Scientist: How does a binder grip a site that mixes exposed backbone, greasy side chains and acidic groups? The target is the Halobacterial output domain-containing protein from Halobaculum: MADGSDEDGSCGDDEIAHAQYDWSSTAPSIAVVETLALAFGREAATLEPLFDAVDPDALDAFFQSESVTESATEVVVTFTVAGRRVTVRGGGGVLVRSNSDDE

The starting minibinder is: GTLELRRDGEVVAEVSVDIDEENRSLSVSVELLNRERISPREAIRLIEMIFGGAIRRLRERGLDELIEIAERAFDELLDMFRELAAA

This is the structural model for those sequences.
Amino acid sequence: MADGSDEDGSCGDDEIAHAQYDWSSTAPSIAVVETLALAFGREAATLEPLFDAVDPDALDAFFQSESVTESATEVVVTFTVAGRRVTVRGGGGVLVRSNSDDE
Amino acid sequence: GTLELRRDGEVVAEVSVDIDEENRSLSVSVELLNRERISPREAIRLIEMIFGGAIRRLRERGLDELIEIAERAFDELLDMFRELAAA
Repeated sequence: MADGSDEDGSCGDDEIAHAQYDWSSTAPSIAVVETLALAFGREAATLEPLFDAVDPDALDAFFQSESVTESATEVVVTFTVAGRRVTVRGGGGVLVRSNSDDE
Repeated sequence: GTLELRRDGEVVAEVSVDIDEENRSLSVSVELLNRERISPREAIRLIEMIFGGAIRRLRERGLDELIEIAERAFDELLDMFRELAAA
């Protein structure tokens, strides 16, 4: 059994957490909350910080729209939640990184 | 807050809403950095995304007078992009 994710930290990698989802089975808003919980530890499992940044229904609708489901190029949306940079990819990736600027 | 849309690693659009409680003011901006890589429908959805968060924050902070202004500003932006989509 191999664990091969050891490249972080070599050139300023700010990744805190990432996860892969399937938008046909998991809502992007839920995926963001779950990935943020990973980034903050067990204590930060609420939707409240997400709701302050974006409308979760609109976020879900965006990744289920033509721009994602029919696009030849992968769309990626980035925003800040609770002082962390959150990236949501059309392909199902969710990444939480350190924010390089103040919010 | 600010939203970025990227395609192929390139920032294509940015949407920002800033609330200044001290001056009781609201700023809304939409920048299309690569208009060819974003449709008006995509722009509309980005605006809807950040709009909901902005309204929630205004309500939480008791700035109800700004909510009506924000709704009007967002309606005007949405109308502009709907006209572009129809053209």

Colleague: It has to replace the water around each with a suitable partner. Here, its first strand pairs with the target's Val76 and Thr78, while its first helix lies across the target's Phe62 and Asp52. All structures and outcomes here are computed, not measured.

Scientist: What about R7Q/R37N? Binder Arg7 hydrogen-bonds to target Ser71 and Thr73 and rests on Val75; Arg37 grazes Thr73.

Colleague: Predicted affinity decreases sharply, and no reliable pose emerges. Glutamine may lack arginine's reach, though either swap could be responsible.

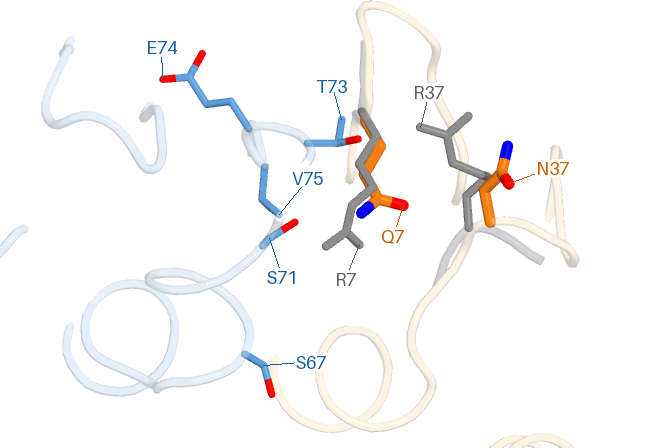
R7Q/R37N near target Ser71, Thr73 and Val75, with old side chains gray, new ones orange and target residues blue. Here and below, any dashes link polar atoms that lie close in one sampled model; a bond that most other predictions lack is treated as absent in the text.

Scientist: And E42I/R57L? In the binder's helix, Glu42 brushes target Phe62 and Arg57 leans on target Asp52.

Colleague: That is expected to hurt badly, leaving the placement uncertain. Leucine probably makes a poor neighbour for aspartate's charge.

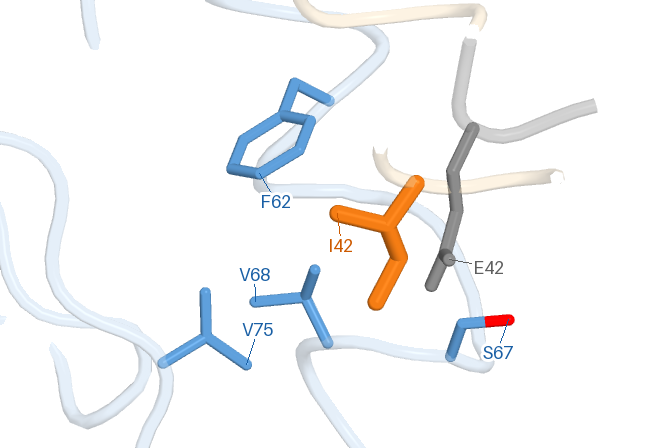
E42I near target Phe62, Ser67 and Val75.

Scientist: Next is M49Y/G53V. Binder Met49 sits against target Val54, Ala58, Leu59 and Phe62, with a backbone hydrogen bond to Asp55. Binder Gly53 skims target residues 51 to 55.

Colleague: It is predicted to bind far worse, without a dependable pose. A rigid ring and a branched side chain may crowd this close approach.

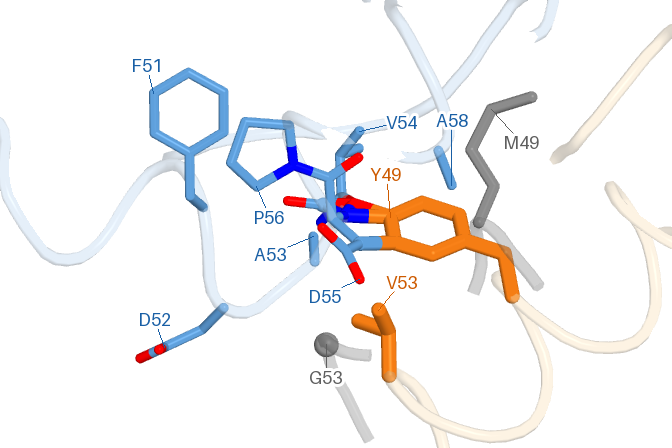
M49Y/G53V beside target Asp52, Val54, Asp55 and Ala58.

Scientist: What does L5I/R57V do? Binder Leu5 contacts target Phe62 and Val75, and Arg57 meets target Asp52.

Colleague: It is predicted to diminish binding greatly, and no convincing complex forms. Isoleucine keeps the greasiness but branches earlier, so shape, or the lost arginine, may be responsible.

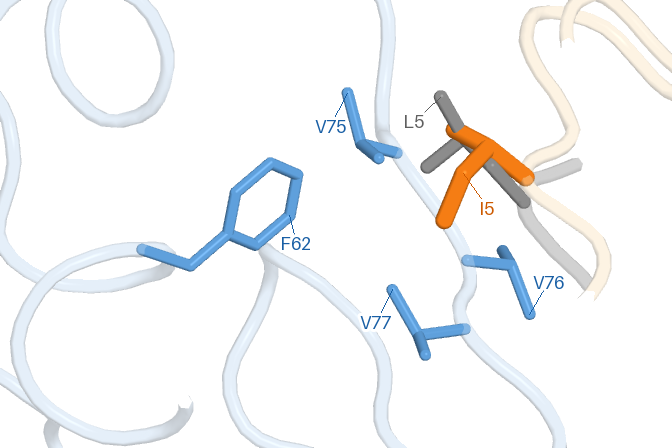
L5I beside target Phe62, Val75 and Val77.

Scientist: L5Q/R7M changes the binder's leucine on target Phe62 and its arginine on target Ser71 and Thr73.

Colleague: Predicted affinity decreases steeply, with no trustworthy pose. Glutamine brings polarity to a greasy patch, and methionine cannot donate arginine's hydrogen bonds; either could matter.

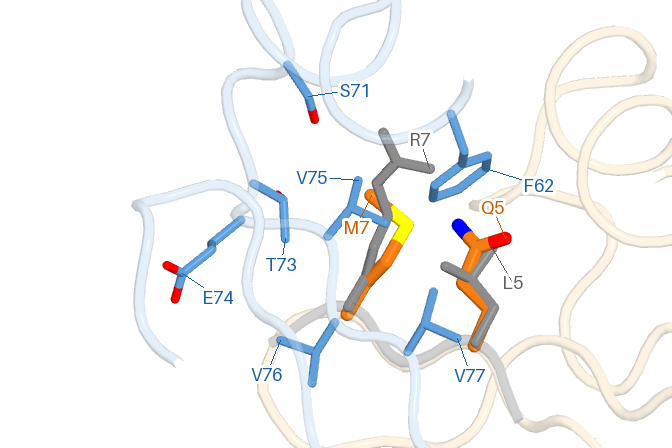
L5Q/R7M near target Phe62, Ser71, Thr73 and Val75.

Scientist: How about E4R/R6W? Binder Glu4 and Arg6 make backbone hydrogen bonds with target Thr78 and Val76, respectively.

Colleague: This is predicted to bind better, and becomes the parent sequence. Both backbone bonds remain, while Trp6 covers target Val76 and Thr78 and hydrogen-bonds to Thr78. The broad ring plausibly shelters the paired strands, though Arg4 may contribute.

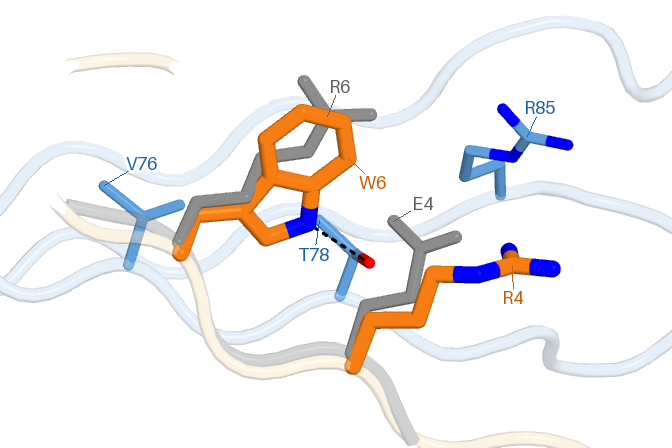
E4R/R6W beside target Val76, Thr78 and Arg85.

Scientist: Then M49R/G52H/R56H/E60N, in the binder's helix. Met49 touches target Ala58, Leu59 and Phe62, and Gly52 grazes target Phe51. Arg56 forms salt bridges with target Glu48 and Asp52, and Glu60 lies near that aspartate.

Colleague: Together they are expected to hurt severely. The binder sits differently, and none of the four keeps a stable contact. Losing both methionine's packing and the salt bridges probably unseats the helix.

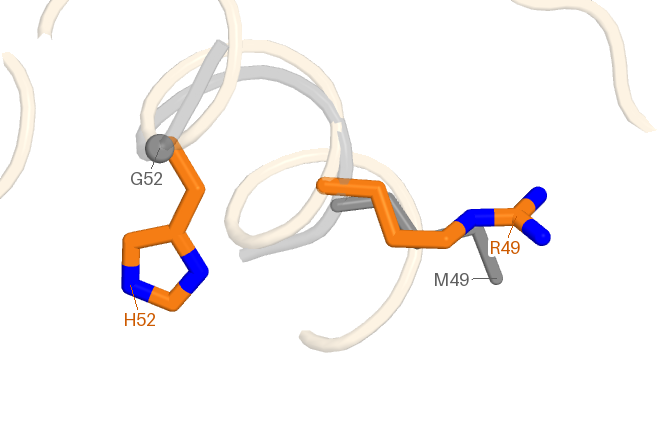
M49R/G52H, with the old binder laid onto the new pose and no target residue close enough to draw.

Scientist: And R4E/R7H? Binder Arg4 pairs with target Thr78 through its backbone, and Arg7 rests on target Val75.

Colleague: The variant is predicted to bind much worse. Glu4 gains a salt bridge to target Arg85, but His7 only brushes the target, and binder Leu5, Trp6 and Arg56 each lose a contact. Since the starting design accommodates Glu4, histidine is the likelier cause.

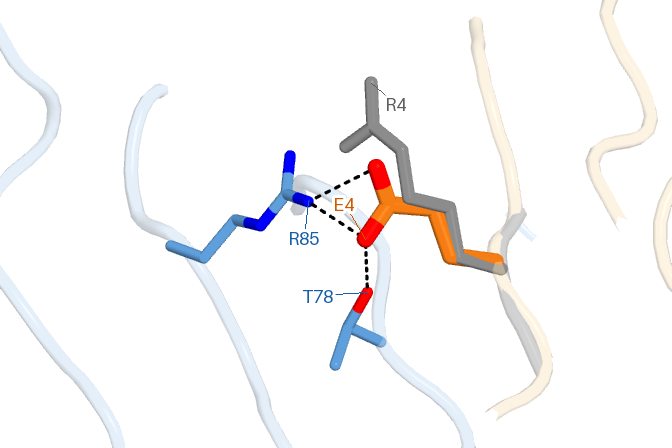
R4E beside target Thr78 and Arg85.

Scientist: What about R45Y alone? Binder Arg45 lies against target Phe62.

Colleague: Predicted affinity increases, so the swap is kept. Tyr45 spreads over target Ala61, Phe62 and Ser65, suggesting that a flat ring suits this mostly nonpolar helix face. Elsewhere, binder Arg7 regains its bond to target Ser71, and Arg56 loses its bridge to target Glu48.

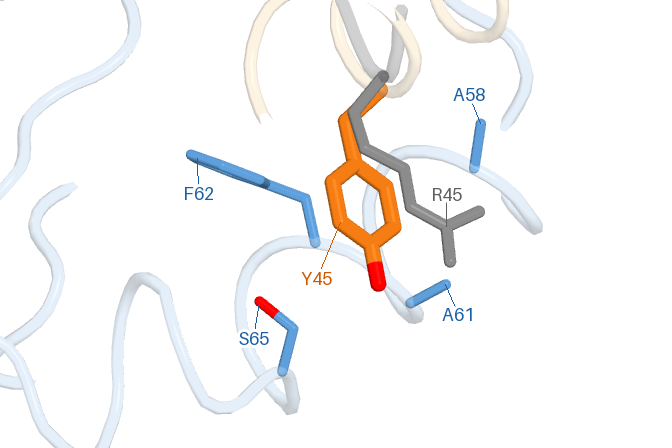
R45Y beside target Ala61, Phe62 and Ser65.

Scientist: The next round is L3I/E14Q/G53A/E60R. Binder Leu3 touches target Val77 and Phe79, Glu14 has no lasting contact, Gly53 skims target Phe51 and Asp52, and Glu60 faces that aspartate's like charge.

Colleague: The set is predicted to boost binding, and all four carry forward. Ile3 meets target Val54, binder Ala53 nestles against target Asp52, Ala53 and Val54, and Gln14 stays uninvolved. Arg60 bridges to target Glu48 and Asp52. Turning repulsion into attraction probably helps, but no swap is isolated.

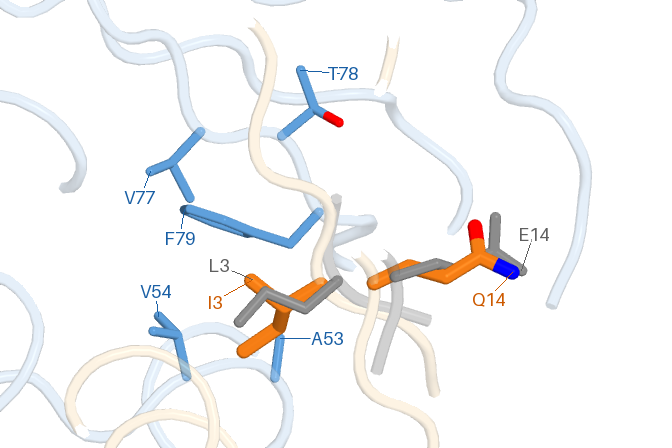
L3I/E14Q, with target Val54, Val77 and Phe79.

Scientist: Now E42K/Y45S/R57Y/R60E. Binder Glu42 touches target Ser67, Tyr45 covers target Phe62, and Arg57 and Arg60 both engage target Asp52.

Colleague: Predicted affinity decreases dramatically, and the pose is unresolved. Serine offers little surface, and glutamate presumably restores the repulsion.

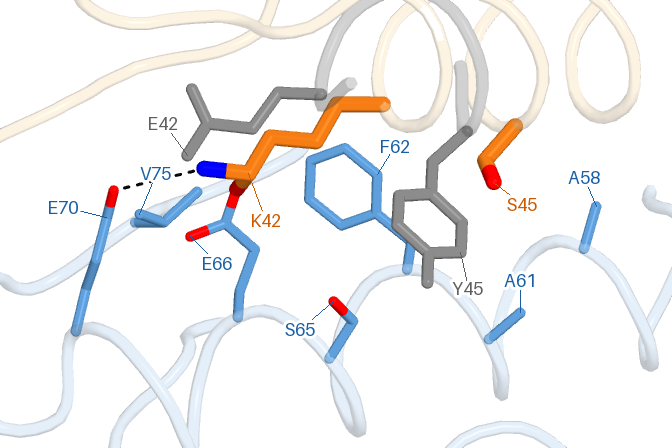
E42K/Y45S near target Ala61, Phe62 and Ser65.

Scientist: What of I3F/Y45F/R57I/R60K? Binder Ile3 contacts target Val54, Tyr45 target Phe62, Arg57 the backbone of target Asp52, and Arg60 both acids.

Colleague: These are expected to hurt substantially. Yet Phe3 reaches more target residues, Phe45 keeps tyrosine's neighbours, and Lys60 retains both salt bridges. Ile57 loses the hydrogen bond to target Asp52, but the contacts don't explain so large a drop.

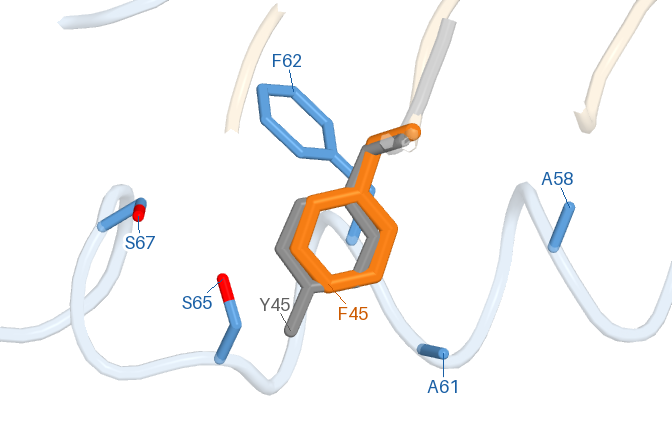
Y45F beside target Ala61, Phe62 and Ser65.

Scientist: And T2S/I3V/M49R/A53L? Binder Thr2 grazes the target's strand, while Ile3, Met49 and Ala53 all touch target Val54.

Colleague: It is predicted to bind far worse, with no credible placement. Arginine may be burying a charge, and leucine may overfill alanine's space.

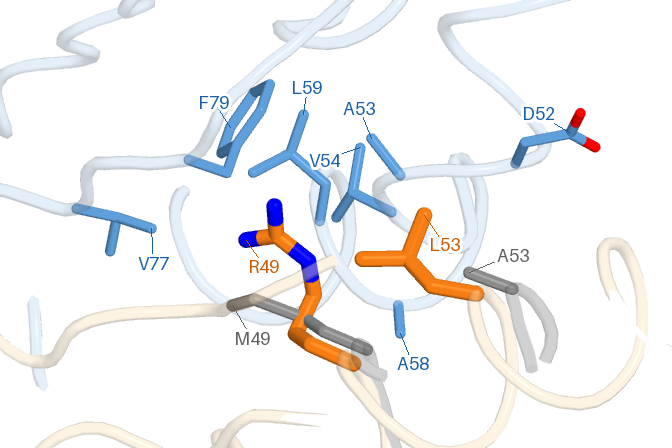
M49R/A53L laid onto the earlier design's pose, near target Asp52, Val54 and Leu59.

Scientist: Consider E42Y/M49R/G52E/A53L. Binder Glu42 meets target Ser67, Gly52 brushes target Asp55, and Met49 and Ala53 flank target Val54.

Colleague: That is predicted to diminish binding heavily, again without a settled pose. The shared M49R/A53L pair is suspect, and glutamate near target Asp55 could add repulsion.

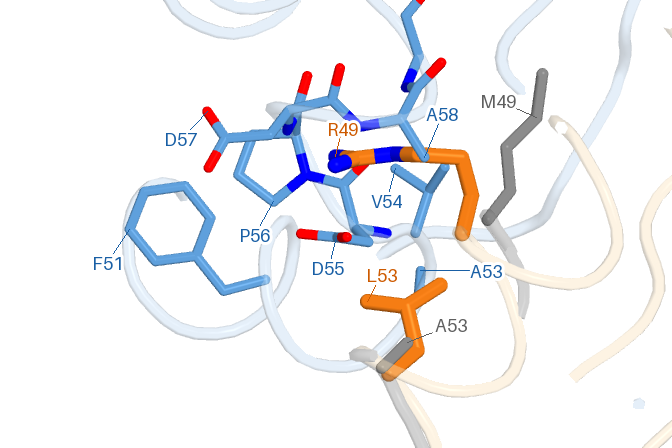
M49R/A53L laid onto the earlier design's pose, near target Val54, Asp55 and Ala58.

Scientist: What about E83A? Glu83, in the binder's second helix, makes no persistent target contact.

Colleague: Predicted affinity is essentially unchanged, and the parent sequence stays. Alanine also makes no steady contact, which probably explains it.

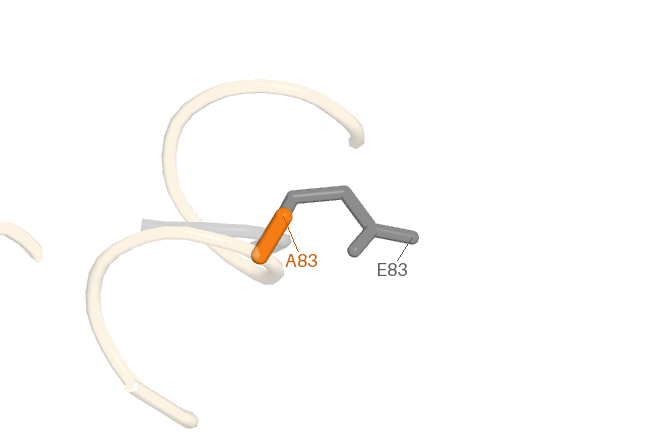
E83A, with no target residue close enough to draw.

Scientist: And I3Q/R4W/L5M/E42K? Binder Ile3 touches target Val54, Arg4 pairs with Thr78, Leu5 meets Phe62 and Val75, and Glu42 touches Ser67.

Colleague: Predicted affinity decreases greatly. The pose shifts, the three new strand residues merely graze the target, and binder Trp6 loses its hold on target Val76 and Thr78. Lys42 hydrogen-bonds to target Phe62 and Ser65, but that apparently cannot replace the strand pairing.

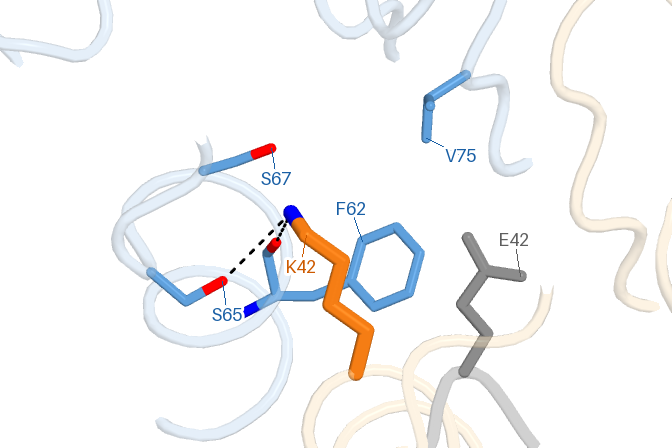
E42K beside target Phe62, Ser65 and Ser67.

Scientist: Which design comes out best?

Colleague: The one carrying L3I/E4R/R6W/E14Q/R45Y/G53A/E60R, which is predicted to bind far better than the start, with a confidently modelled interface: GTIRLWRDGEVVAQVSVDIDEENRSLSVSVELLNRERISPREAIYLIEMIFGAAIRRLRRRGLDELIEIAERAFDELLDMFRELAAA

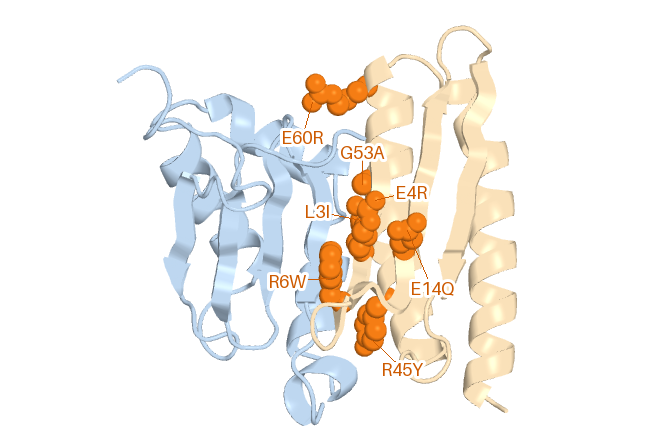
The final complex, target pale blue and binder pale orange, with side chains that differ from the start as orange spheres.

Scientist: So what does this target want?

Colleague: The predictions favor a binder strand paired with target Val76 and Thr78 through positions 4 and 6. That strand carries aliphatic side chains at 3 and 5, tryptophan at 6, and arginine at 7 reaching target Ser71 and Thr73. On the binder's helix, they favor tyrosine at 45 over target Phe62, flexible, nonpolar methionine at 49, and small residues at 52 and 53. Arginines at 56, 57 and 60 address the acidic patch of target Glu48 and Asp52.

They disfavor disrupting the strand pairing, charge at 49, bulk at 53, acid at 60, and replacing Arg7 or Arg57. Those warnings come from combined swaps, so each is an inference; only Tyr45 has a predicted benefit shown on its own.